User: A methionine, the first of several in a short helical stretch, marks this site on palmitoyl-protein hydrolase from Oikopleura dioica. How does the binder meet it?

Target: MGDTWDVELYVYDLSQGMAAMMSMPLLGFQLEAIYHTAIVYNGVEFYFGGGGIDQSRPGGTHLGAPMRKVNLGKTHVDPCTFNEWVRAMGTSEYRGDAYAILMHNCNNFSEDASQFLVQKSIPAEILEMPKKVLGTPLGKIIEQQFGNIKITPEQL

Starting minibinder: SKRERRRELYRLAEELVREEYERRGRPLTPQTLFVLQIFAIMGVAGEMSDEEFKDMIREYLRRQ

Expert: That is the target's Met18, touched by the binder's second and third helices. The second also lies along a greasy target surface that includes Ile34, Leu102 and Phe146. Every structure and binding effect here is a model's prediction, presumably a reasonable guess but never a measurement.

User: The first step swaps the binder's Tyr60, in helix 3. What does Y60W do?

Expert: Predicted binding is improved, and this becomes the working design, the basis for further swaps. Like tyrosine, tryptophan hydrogen-bonds to the backbone of the target's Leu14 and rests against Ser15, Gln16 and Met18. The partners are the same, so the larger ring may simply cover them better.

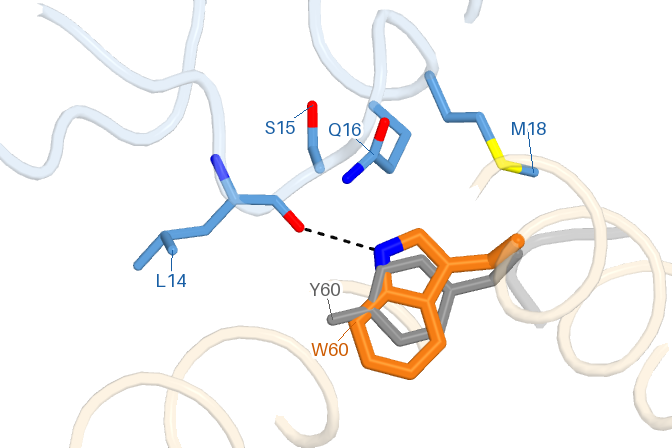
Y60W beside Leu14, Ser15, Gln16 and Met18, with the old side chain gray, the new one orange and target residues blue. Each close-up shows one of several predicted models, with close polar atoms joined by dashes; the description keeps to bonds found in a majority of the models.

User: What about R18K in helix 1 with P27M in the following loop?

Expert: The pair ranks lower and is dropped. Binder position 18 has no lasting contact either way. Pro27 leans on the target's His62, whereas methionine only grazes Leu156. Losing that contact and proline's stiffness could be the cost.

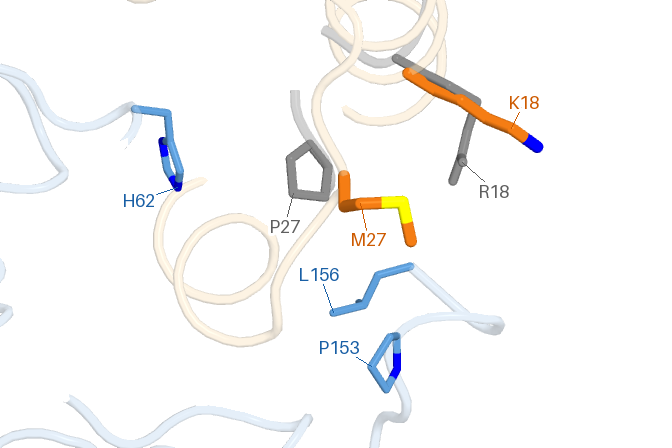
P27M and R18K, with the target's His62, Pro153 and Leu156.

User: And R26Y with L28F, both in that loop?

Expert: Predicted binding is essentially unchanged, so the working design stays. Tyrosine still lies against the target's His62 but lacks arginine's hydrogen bond to its backbone. Phe28 brushes the target's Gln155 and Leu156, where leucine had no regular partner. Either the effects are small or they cancel.

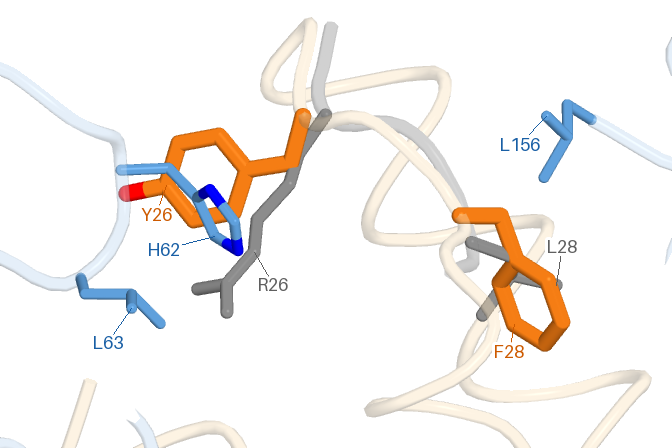
R26Y and L28F near the target's His62, Leu63 and Leu156.

User: How does F34Y in helix 2 fare with R63D in helix 3?

Expert: Predicted binding is much weaker, and neither is kept. The binder shifts pose, with Tyr34 meeting the target's Leu14 and Ile151 instead of Ile34, Ile101, Leu102, Ile142 and Phe146. Asp63 loses arginine's hydrogen bond to the target's Gln16 backbone and its contact with Met18. A hydroxyl may suit the greasy pocket poorly, but either swap could be responsible.

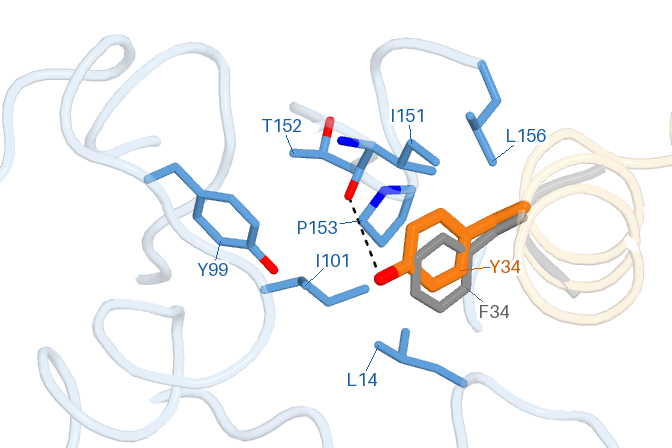
F34Y, with the old binder laid onto the new pose, near the target's Leu14, Ile101 and Ile151.

User: What comes of Q37N in helix 2 and M56F in helix 3?

Expert: Together they are predicted to diminish binding and are set aside. Asn37 touches the target's Phe146 as glutamine did, and Phe56 adds the target's Met18 to its contact with Met22. The binder's Pro27 slips off His62, but the contacts offer no clear explanation.

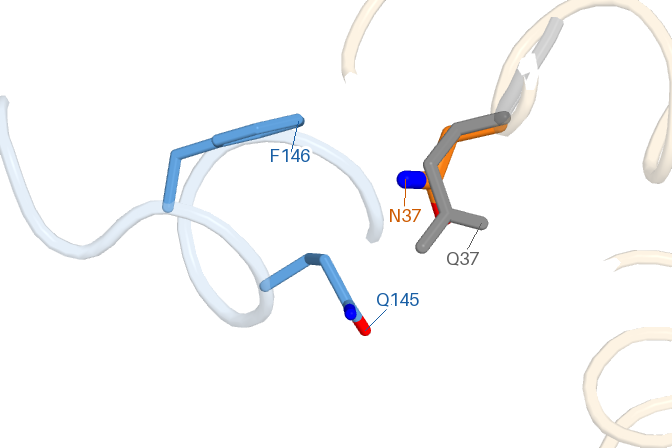
Q37N beside the target's Gln145 and Phe146.

User: What does M42K, in helix 2, do alone?

Expert: It is computed to be highly unfavorable, so methionine stays. Met42 nestles among the target's Met22, Ser23, Leu26 and Leu27, and with lysine the model finds no reliable placement for the binder. Burying a charge in this mostly oily patch is probably too costly.

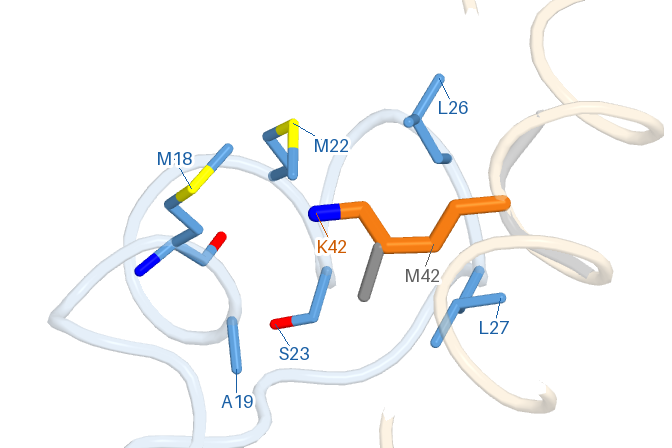
M42K laid onto the earlier pose, near the target's Met22, Ser23, Leu26 and Leu27.

User: And R18F with R63S?

Expert: This variant ranks far lower and is discarded. Its position on the target is too uncertain to read contacts from. The binder's Arg18 had no stable partner, while Arg63 held the target's Gln16 and Met18, so short serine is the likelier cause, though it is not tested alone.

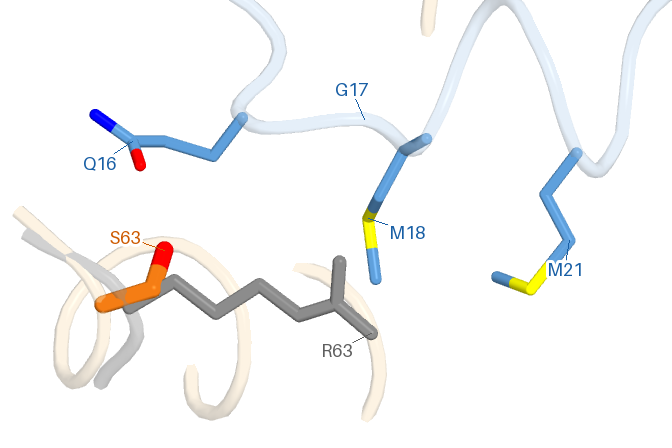
R63S with the target's Gln16, Gly17, Met18 and Met21.

User: What happens with F39L in helix 2 and W60F?

Expert: Predicted binding is reduced, and both are left behind. Phe39 covered the target's Ser15, Met18 and Met22, but leucine hardly reaches Met18. Phe60 has no donor for the hydrogen bond to Leu14 that tyrosine and tryptophan both make. New helix 2 contacts with the target's Ser15, Leu138 and Ile141 apparently cannot compensate.

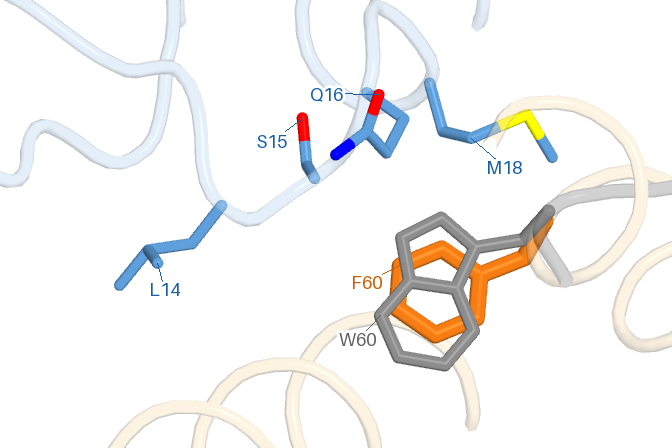
W60F beside the target's Leu14, Ser15, Gln16 and Met18.

User: How about E14K in helix 1 with Q37A?

Expert: Predicted binding is stronger, and both join the working design. Binder position 14 stays clear of the target, and Ala37 still touches its Phe146. The binder's Phe34 loses Phe146, but in helix 1, Arg3 gains a backbone hydrogen bond to the target's Gln145 and Arg6 meets Ile141. Small, helix-friendly alanine may let that helix settle closer, though the charge reversal could also contribute.

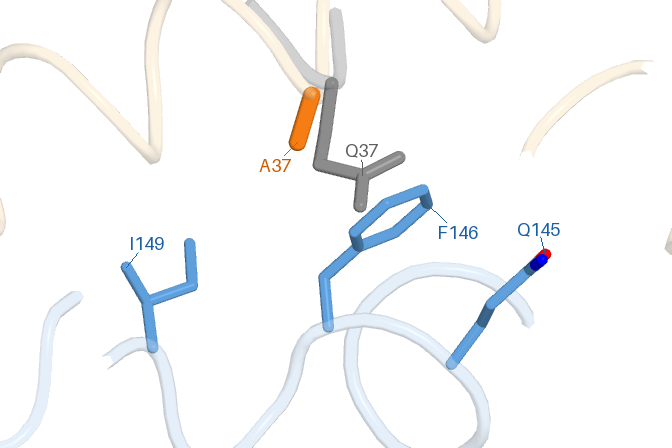
Q37A near the target's Gln145, Phe146 and Ile149.

User: What of R3K, R18M, M48G and R63Y together?

Expert: Predicted binding is sharply reduced, so none is adopted. Lys3 loses hold of the target's Gln145, binder position 18 still has no partner, and Gly48, in a loop, gives up a faint touch on the target's Leu26. Tyr63 rests on Gln16 without the hydrogen bond or the Met18 contact. With both ends of the binder loosened, no single swap can be blamed.

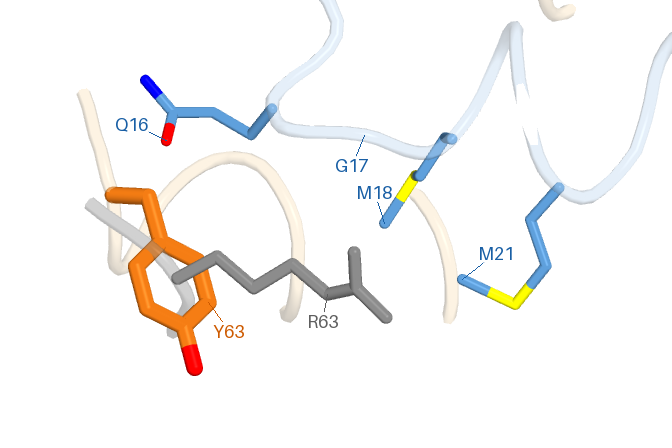
R63Y near the target's Gln16, Gly17, Met18 and Met21.

User: And R3L with L28D?

Expert: That combination is computed to be unfavorable and is not kept. Leu3 only skims the target's Gln145, without the earlier hydrogen bond. Asp28 trades a glancing contact with the target's Ile151 for one with Leu156, and the binder's Pro27 and Phe34 lose His62 and Ile149, respectively. Leucine may suit the polar rim less well than arginine.

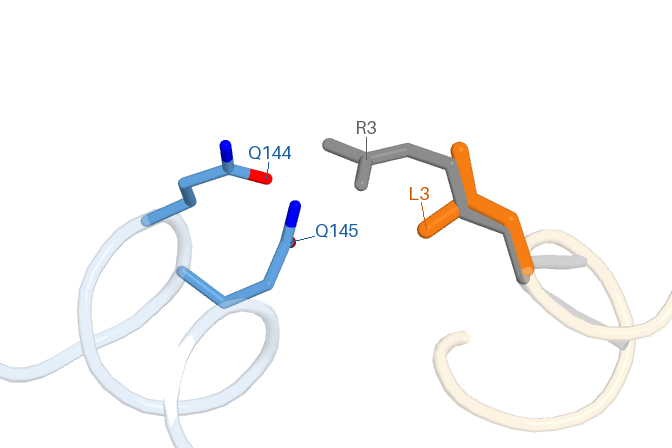
R3L beside the target's Gln144 and Gln145.

User: Where does Y10G in helix 1, with R63Q, land?

Expert: It ranks far below the working design, which stands. Glycine removes the ring that lay on the target's Phe146 and tends to destabilize helices, perhaps explaining why the binder's Arg3 and Arg6 let go of Gln145. Gln63 touches the target's Gln16 but loses the hydrogen bond and Met18.

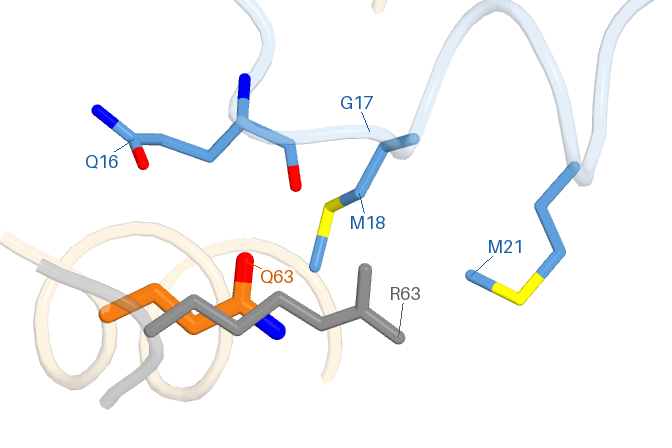
R63Q with the target's Gln16, Gly17, Met18 and Met21.

User: What do Q31Y in helix 2 and E59M in helix 3 do?

Expert: They are predicted to diminish binding and go no further. Tyr31 keeps the target's Leu14 and Tyr99, adds His36, Gly49 and Cys106, and hydrogen-bonds to the Phe48 backbone. Met59 touches the target's Met18 as glutamate did. The contacts do not explain the decline, and a wider footprint is no guarantee of improvement.

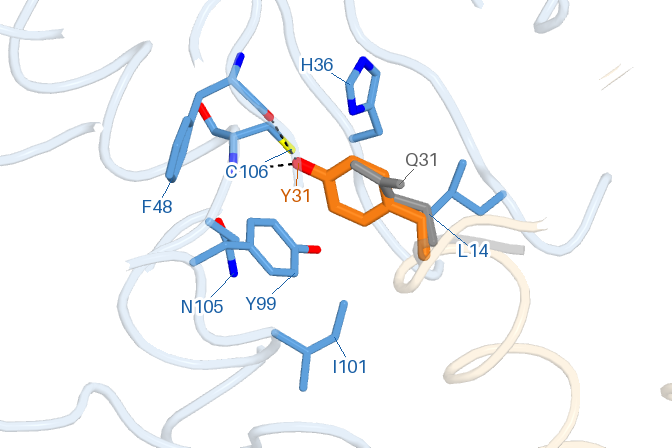
Q31Y among the target's Leu14, His36, Phe48, Tyr99 and Cys106.

User: What about E22R, in helix 1?

Expert: It ranks about level, and glutamate stays. Neither side chain engages the target, which probably explains why reversing this charge matters so little.

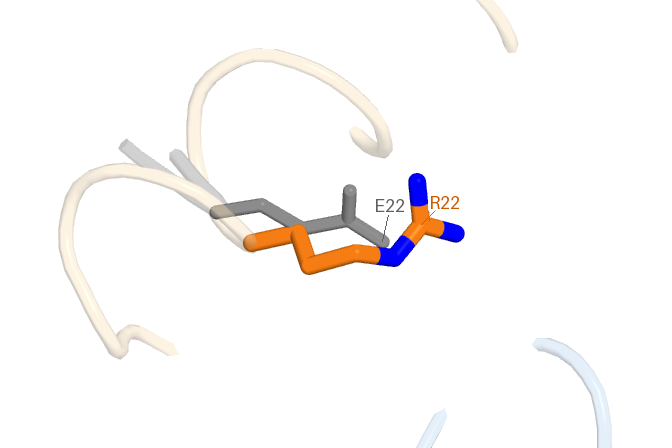
E22R, with no target residue close enough to be drawn.

User: And R6Q with R63E?

Expert: Predicted binding is far weaker, so both arginines remain. Arg6 lay against the target's Ile141 and hydrogen-bonded to Gln145, while glutamine only brushes them. Glu63 bonds to the target's Gln16 through its own backbone but loses Met18. Arginine's length and hydrogen-bond donors may matter at both positions.

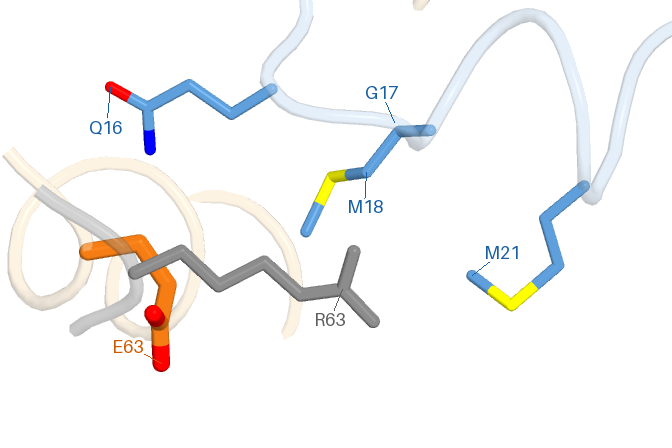
R63E near the target's Gln16, Gly17, Met18 and Met21.

User: How do P30E, Q31E and I41V in helix 2 fare with D55A in helix 3?

Expert: The set is predicted to boost binding and becomes the working design. Glu31 gives up the target's Tyr99 but keeps Leu14, meets Ile101 and hydrogen-bonds to His36, a natural partner for a carboxylate. Glu30 retains proline's contact with Tyr99 but not Ile151. Val41 exchanges the target's Ile141 for Leu27, the binder's Ala45 reaches Leu26, and Ala55 stays off the interface. These gains seem to outweigh helix 1's looser hold on Gln145, though no swap is isolated.

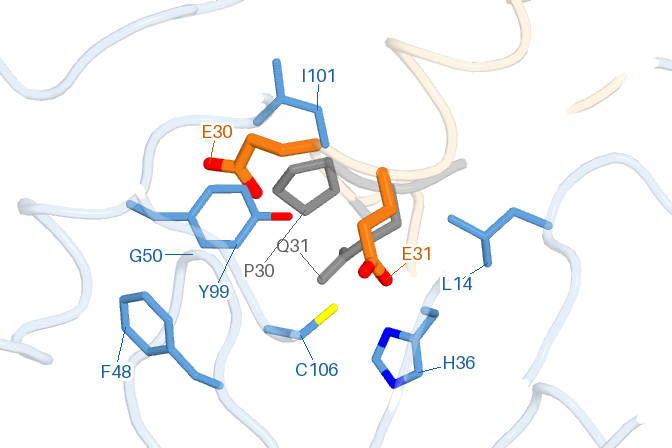
Q31E and P30E near the target's Leu14, His36, Tyr99 and Ile101.

User: What about G25L in the loop with F34M?

Expert: Predicted binding is little changed, and the pair is not retained. Leu25, like glycine, scarcely meets the target's His62. Met34 keeps the target's Ile34 and Ile101 but loses Leu102 and Ile142, while the binder's Leu28 and Glu30 pick up Ile151 and Ile149. Another hydrophobic side chain seems tolerable here, at least in this pairing.

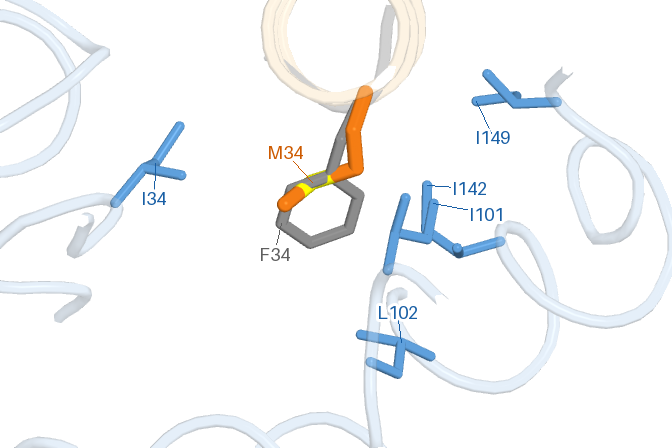
F34M among the target's Ile34, Ile101, Leu102 and Ile142.

User: Which design comes out best, and what does this target want?

Expert: The best carries E14K, P30E, Q31E, Q37A, I41V, D55A and Y60W. It ranks far higher than the start, with a confidently predicted interface.

Final design: SKRERRRELYRLAKELVREEYERRGRPLTEETLFVLAIFAVMGVAGEMSDEEFKAMIREWLRRQ

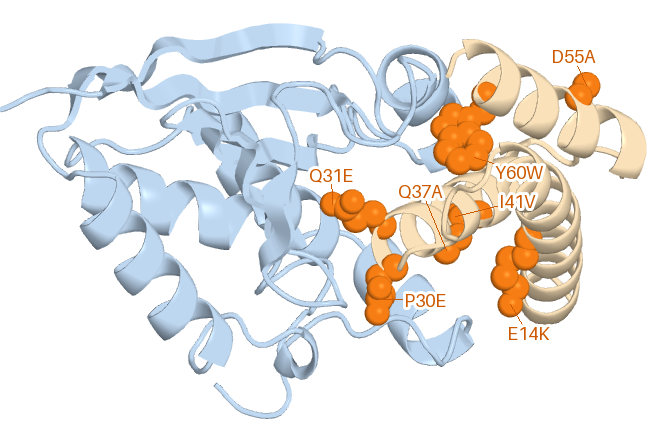
The final complex, target pale blue and binder pale orange, with side chains that differ from the start as orange spheres.

The predictions favor a hydrophobic face on binder helix 2: Met42 against the target's Met22, Leu26 and Leu27, Phe39 on Met18, and phenylalanine or perhaps methionine at position 34 against Ile34 and Ile101. Small Ala37 and Val41 beside the target's Phe146, and Glu31 bonding to His36, belong to favorable combinations.

Around that core, they favor side chains that both pack and donate hydrogen bonds. The binder's Trp60 and Arg63 reach the target's backbone at Leu14 and Gln16 while covering Met18. On helix 1, Arg3, Arg6 and Arg7 bond around the target's Gln144 and Gln145, and Tyr10 rests on Phe146.

The clearest thing to avoid is lysine at binder position 42. The predictions also argue against tyrosine at 34, smaller side chains at 39 and 60, and replacing Arg63. Every variant lacking that arginine ranks far lower, although each also carries other swaps.